Q: How can a nanobody cover exposed hydrophobic side chains on a target while accommodating the charges beside them? That is the problem posed by this site on basic phospholipase A2 Ph-TX1.

Target: DLWEFGKMILKETGKNPFPYYGAYGCYCGWGGRGKPKDKTDDRCCFVHDCCRYKKLTGCPKTNDRYSYSWKDLTIVCGEDDPCKELCECDKAAAVCFRENLGTYNKKYRYHLRSLCKKADKPC

Starting nanobody: QLQLVESGGGLVQAGGSLRLSCTASGSTVAWGWFRQGPGKEREFVASIDTRDDKTYYVDSVKGRFTISRDNAKNTLYLQMNSLKSEDTAVYYCAAFPSFSVSLKMHWGKGTRVTVSS

Computed backbone of the complex, before any changes:
């Protein structure tokens, strides 16, 4: 769930995920619409939104927690976990945030949803 | 559906104190406070993780503001001491709910804090 995801983000990026990614751009922390603002918003948050939307149906609705471990600085999702695919979505996003820190721009932190144009980007 | 209800805003003189409250209708994994001053962008103030109670603050409020929560009342607090005119803002409670389908932060409607000289 979001607790495990937040811990992944913290370890991958060194950043507190709540302010850094909780309301970034048009897709991070929103059920977003509009044009993504940058690579973090597009490659990480938009893709993550799409991934979780497709994969959550495999998890029990009352328990979306999953198990994972760290091996050689790599996140390894539990093979027999019923929410493994959700874990894979979260892993991919946390790695993506780290890989795109170089273009992360504070001006998109706490971005107003009204600035995200109505045009939807389809998954 | 997570709902967040804020209270405690008002008018206060510089140097004074105020306590904000935010009651949540369901379980959270993280929640905290943001603010938006006149003509400024919204900014992070403080947050708390609900499983280990680790707290985080923006540098400008460290030592003056304290975030806390009461699990029995499912309520988040922000104790604001030594208030300054630059603390004038609409304060928003925000949270990530447990069991979220997406990474979607939920926001309260905000409570206004005005610090007069």
């Amino acid at each position: 769930d979001l607790w495990e995801f937040g811990k992944m983000i913290l370890k991958e990026t060194g950043k507190n995920p709540f302010p850094y990614y909780g309301a970034y751009g048009c897709y991070c922390g929103w059920g977003g619409r509009g044009k993504p603002k940058d690579k973090t918003d597009d490659r990480c948050c938009f893709v993550h939104d799409c991934c979780r939307y497709k994969k959550l149906t495999g998890c029990p609705k009352t328990n979306d927690r999953y198990s994972y471990s760290w091996k050689d600085l790599t996140i390894v999702c539990g093979e027999d976990d019923p929410c493994k695919e959700l874990c894979e979505c979260d892993k991919a996003a946390a790695v993506c945030f780290r890989e795109n820190l170089g273009t992360y721009n504070k001006k998109y932190r706490y971005h107003l949803r009204s600035l995200c144009k109505k045009a939807d980007k389809p998954c | 559906q997570l709902q967040l209800v804020e209270s405690g805003g008002g008018l206060v003189q510089a140097g004074g104190s105020l306590r904000l409250s935010c009651t949540a209708s369901g379980s959270t994994v993280a929640w905290g406070w943001f603010r938006q001053g006149p003509g400024k962008e919204r900014e992070f103030v403080a947050s708390i993780d609900t499983r280990d109670d680790k707290t985080y603050y923006v540098d400008s409020v460290k030592g003056r503001f304290t975030i806390s929560r009461d699990n029995a009342k499912n309520t988040l607090y922000l104790q604001m001491n030594s208030l300054k005119s630059e603390d004038t803002a609409v304060y928003y409670c925000a949270a990530f709910p447990s069991f979220s389908v997406s990474l979607k932060m939920h926001w309260g409607k905000g409570t206004r804090v005005t610090v007069s000289s």

A: Each replacement can be judged by its shape and chemistry against the best design so far. Its effect is inferred from a predicted interface, so structures and outcomes alike are computed, not measured. Numbering is sequential along each chain, not by an antibody scheme.

Q: Binder Arg51 forms a salt bridge with target Asp1 and touches Trp3 and Arg65, while binder Leu103 rests on target Leu2 and Phe5. What does R51D+L103F do?

A: Predicted affinity falls. Asp51 keeps only target Trp3, and Phe103 meets target Phe5, Tyr21, Cys28 and Gly29. The lost salt bridge or the bulkier ring could be responsible.

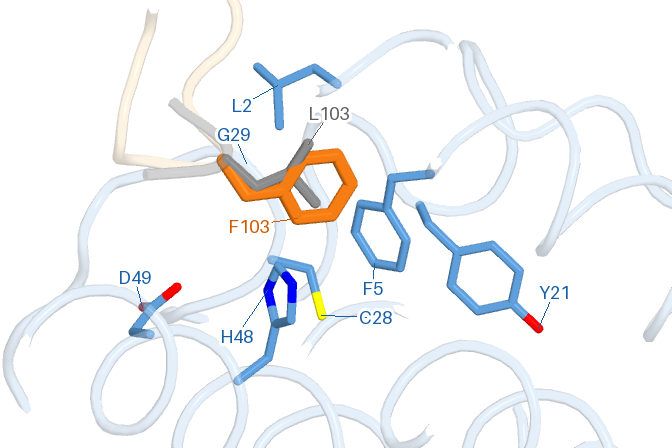
L103F near target Leu2, Phe5 and Tyr21, with the old side chain gray, the new one orange and target residues blue. Throughout, dashed lines are the polar contacts of just the one model drawn; only those that persist from model to model count as bonds in the text.

Q: Binder Met105 lies against target Phe18 and Gly22, with a backbone hydrogen bond to Gly29. What about M105L?

A: It ranks higher and is kept. Leu105 retains the packing, but its backbone bonds to target Gly22 instead, and binder Ser47 gains a hydrogen bond to target Asn16. Branched, less flexible leucine may fit more snugly.

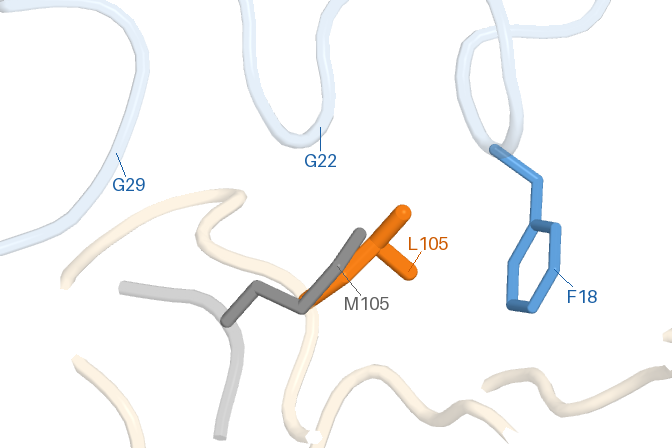
M105L beside target Phe18, Gly22 and Gly29.

Q: And V101S, where the binder's valine only grazes target Leu2, Trp30, Arg52 and Leu56?

A: The prediction is essentially unchanged, so valine stays. Serine also makes only glancing contacts, suggesting there is little packing to lose.

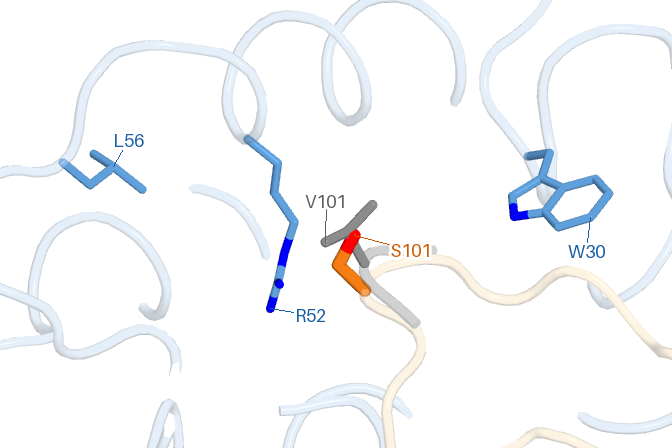
V101S with target Trp30, Arg52 and Leu56.

Q: Binder Asp52 touches target Trp3 and pairs with Lys7. How does D52P fare?

A: It comes out behind in the prediction. Proline makes no lasting target contact. Losing the charge pair probably matters, and proline may also constrain the loop.

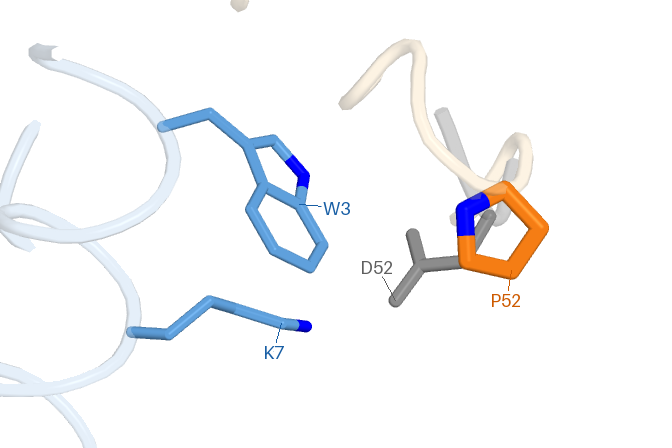
D52P near target Trp3 and Lys7.

Q: What if that aspartate changes along with binder Ala95, which brushes target Phe18, in D52W+A95F?

A: This mutant is expected to be a far weaker binder. It cannot be placed reliably on the target, so contacts cannot explain the result.

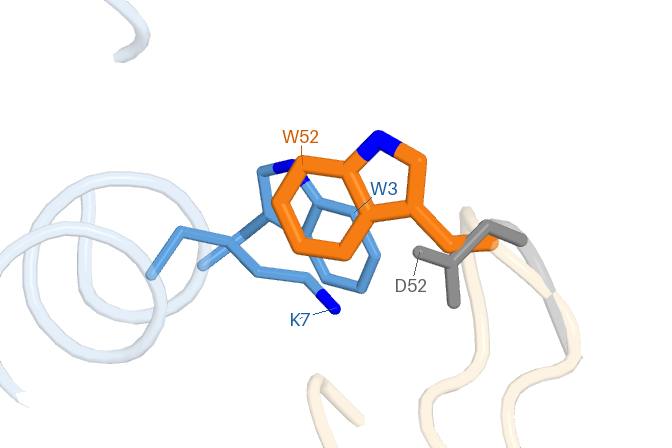
D52W, laid onto the earlier design's pose, near target Trp3 and Lys7.

Q: Back at the binder's loosely engaged Val101, what does V101T do?

A: It ranks about level and is not kept. Threonine makes a backbone hydrogen bond with target Arg52, to no evident advantage.

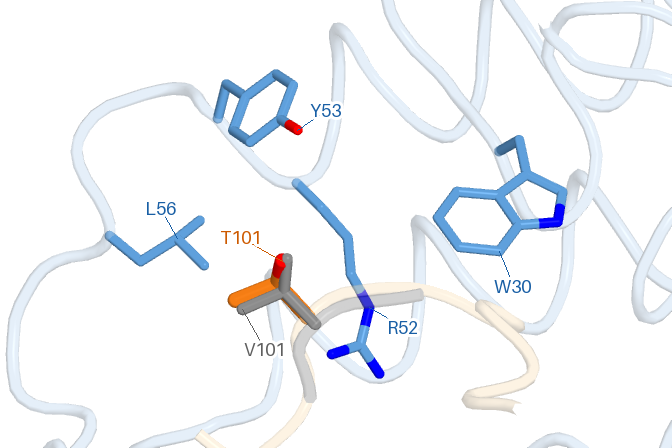
V101T among target Trp30, Arg52, Tyr53 and Leu56.

Q: Binder Asp49 has a salt bridge with target Lys7. What happens with D49W?

A: Predicted affinity rises, and Trp49 joins Leu105 in the best design so far. Its ring lies against target Trp3, Gly6 and Pro17. Covering that nonpolar surface plausibly outweighs the lost bridge, especially with binder Asp52 still available to pair with target Lys7.

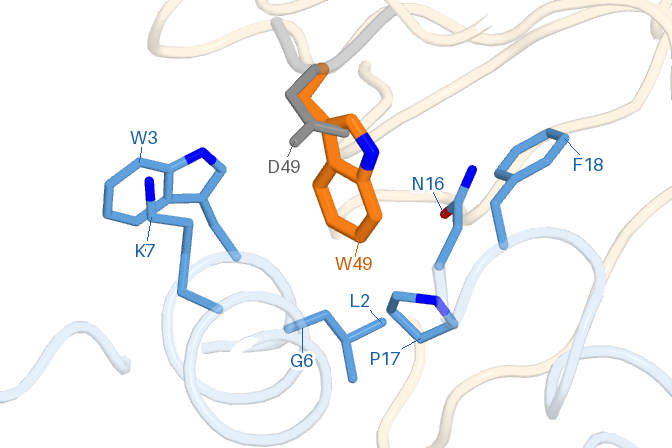
D49W with target Trp3, Gly6, Lys7 and Pro17.

Q: Binder Val101 now has a backbone hydrogen bond with target Arg52. How does V101S do in this setting?

A: The ranking hardly moves, and valine remains. Serine touches target Thr62 instead, apparently an even trade.

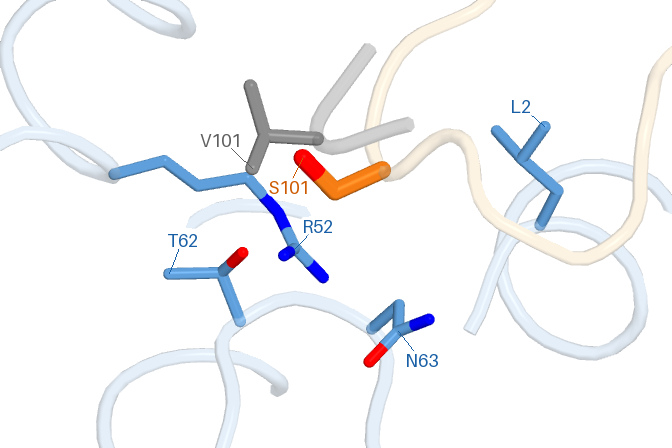
V101S near target Arg52 and Thr62.

Q: Binder Arg51 now bridges to target Asp1 and Glu4 while touching Trp3 and the like-charged Arg65. What about R51I?

A: That is expected to hurt. Isoleucine keeps only target Trp3, and binder Asp52 loses its bridge to target Lys7 too. Arginine's charge pairs seem worth more than any repulsion from target Arg65.

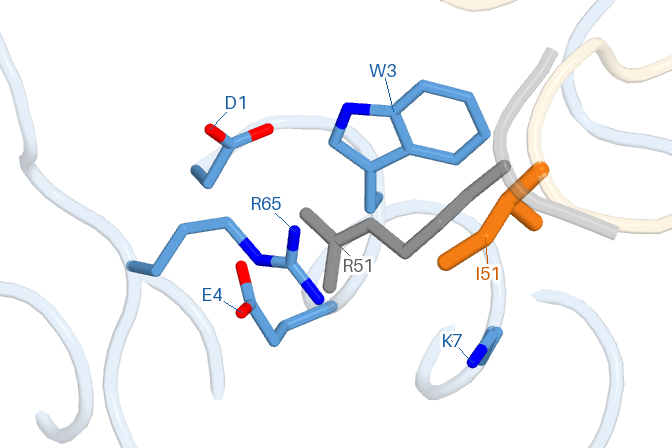
R51I among target Asp1, Trp3, Glu4 and Arg65.

Q: Binder Gly32 scarcely reaches target Phe18. What follows from G32Y?

A: Predicted affinity falls sharply. Tyrosine only skims target Phe18, Gly22 and Tyr110, while the nanobody shifts and its Phe34 and Phe44 lose target Phe18. There is probably no room for another ring.

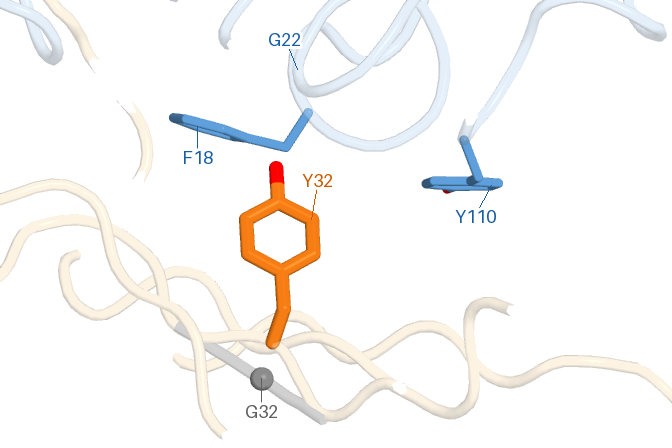
G32Y near target Phe18, Gly22 and Tyr110, with the old binder laid onto the new pose.

Q: And L105W, where the binder's leucine sits against target Phe18 and Gly22?

A: It ranks far lower. Tryptophan keeps those neighbours and adds target Gly29, but binder Phe96 loses target Pro17 and Gly22, and binder Val101 loses its hydrogen bond. The large ring may make its contacts at its neighbours' expense.

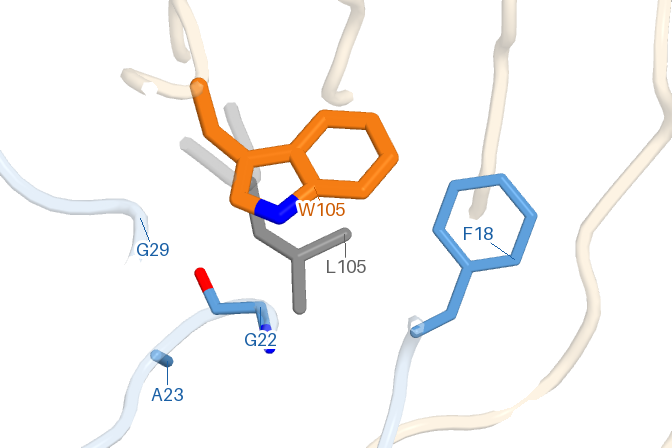
L105W beside target Phe18, Gly22 and Gly29.

Q: Binder Tyr56 leans on target Asn16, and binder Ser98 has no consistent partner. What does Y56S+S98R do?

A: The mutant is expected to be a stronger binder, and both replacements carry forward. Ser56 just brushes target Asn16, as Arg98 does target Asp1, Leu2 and Asp64. Such faint contacts do not explain the gain, and neither replacement can be credited alone.

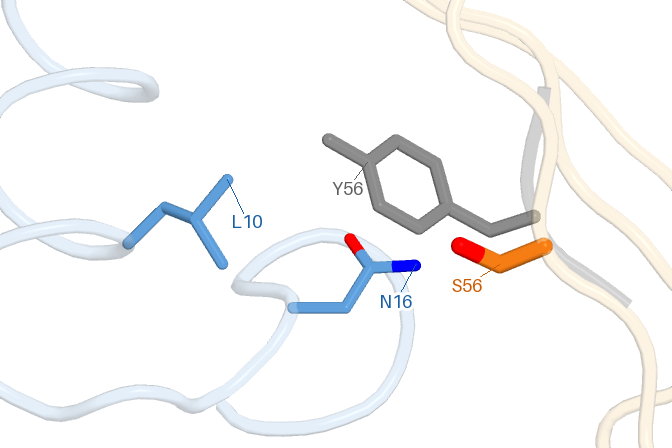
Y56S near target Leu10 and Asn16.

Q: Binder Val29 nestles against target Leu2 and Trp3. How about V29F?

A: It comes out far behind in the prediction. Phenylalanine touches the same residues, so the contacts give no reason, though the ring may be too large.

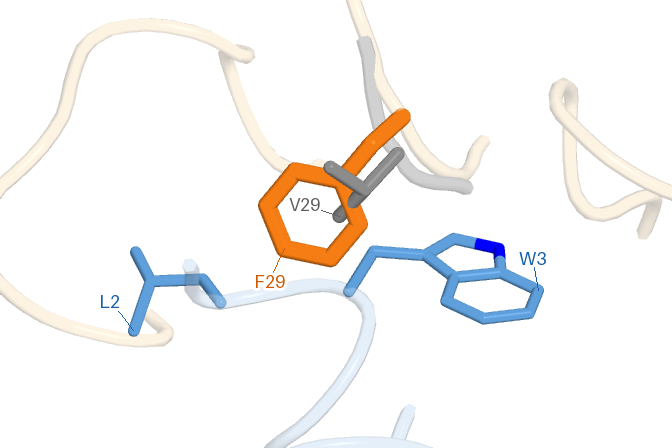
V29F against target Leu2 and Trp3.

Q: Binder Trp31 lightly contacts target Phe18, and binder Val101 still has its backbone hydrogen bond with target Arg52. What comes of W31M+V101S?

A: It ranks lower. Met31 stays at the fringe of target Phe18, while Ser101 loses the bond and only grazes target His48 and Arg52. Since V101S alone makes little difference in earlier designs, suspicion falls on W31M, perhaps through the nanobody's own packing, but no mutant isolates it.

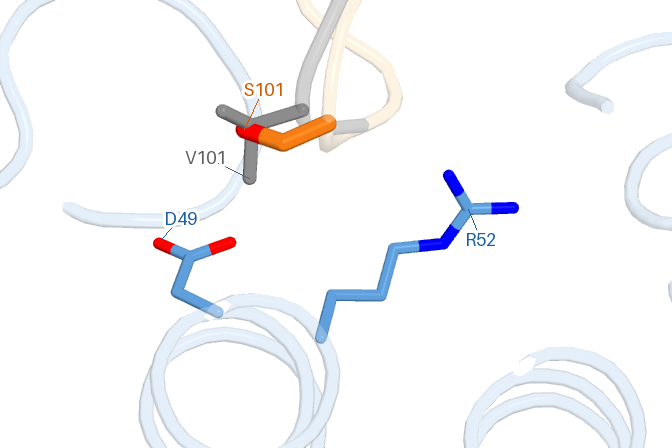
V101S near target Asp49 and Arg52.

Q: Binder Lys104 lies along target Gly29 and Trp30. What if it changes together with binder Val29, next to target Leu2 and Trp3, in V29F+K104R?

A: Predicted affinity drops steeply, although both positions keep their partners. V29F alone does likewise, so this says little about Arg104.

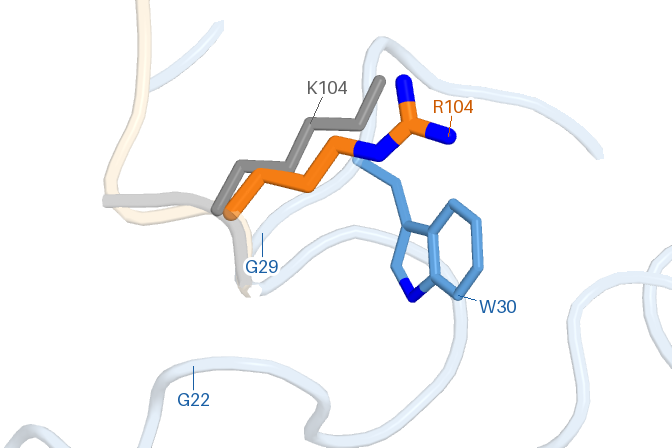
K104R beside target Gly22, Gly29 and Trp30.

Q: Binder Lys54 hardly reaches target Lys7, and binder Leu103 rests on target Leu2 and Phe5. How does K54R+L103F fare?

A: It is expected to be a much weaker binder. Arg54 meets target Leu10, and Phe103 adds target Ile9, Pro17 and Tyr21, plus a backbone hydrogen bond with Gly29. However, binder Phe96 loses target Pro17, so the new ring may crowd it. Both mutants containing L103F fall behind, though each carries another replacement that could be to blame.

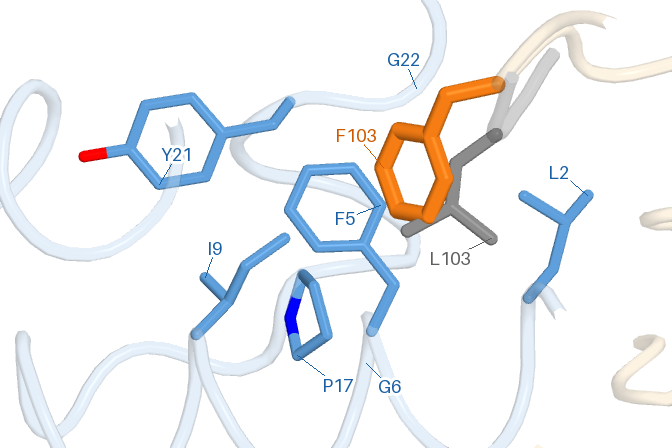
L103F among target Leu2, Phe5, Ile9, Pro17 and Tyr21.

Q: Which design ranks highest overall?

A: The one carrying D49W+Y56S+S98R+M105L. It comes out far ahead of the starting nanobody, and its interface is predicted with confidence.

Final nanobody: QLQLVESGGGLVQAGGSLRLSCTASGSTVAWGWFRQGPGKEREFVASIWTRDDKTSYVDSVKGRFTISRDNAKNTLYLQMNSLKSEDTAVYYCAAFPRFSVSLKLHWGKGTRVTVSS

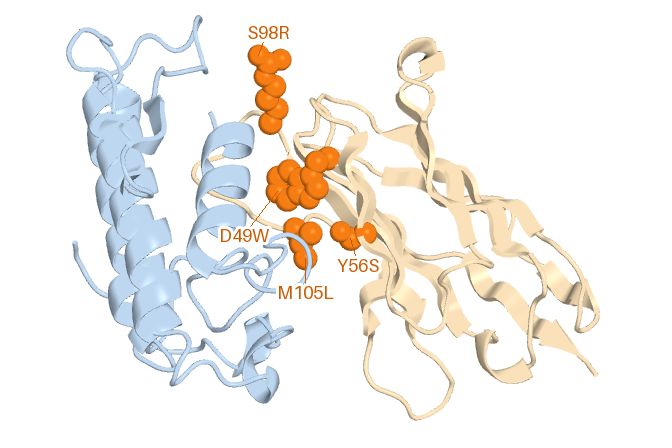
The whole final complex, with the target pale blue, the binder pale orange and the side chains that differ from the start as orange spheres.

Q: So what does this target want from a binder?

A: The predictions favor closely fitted hydrophobic cover. Binder Phe34, Phe44, Phe96 and Leu105 gather around target Phe18, with leucine preferred to methionine at 105. Binder Trp49 covers target Gly6 and Pro17 and hydrogen bonds to Asn16, while the binder's aliphatic Val29 and Leu103 between them meet target Leu2, Trp3 and Phe5.

Beside that patch, they favor complementary charges: binder Arg51 for target Asp1 and Glu4, and binder Asp52 for target Lys7. Binder Ser56 and Arg98 are favored as a pair, and position 101 tolerates valine, serine or threonine.

They argue against removing those charge pairs, and against large rings at binder positions 29, 32 and 105, and possibly 103. A ring that touches more of the target can still lower predicted affinity, apparently by unsettling the packing around it.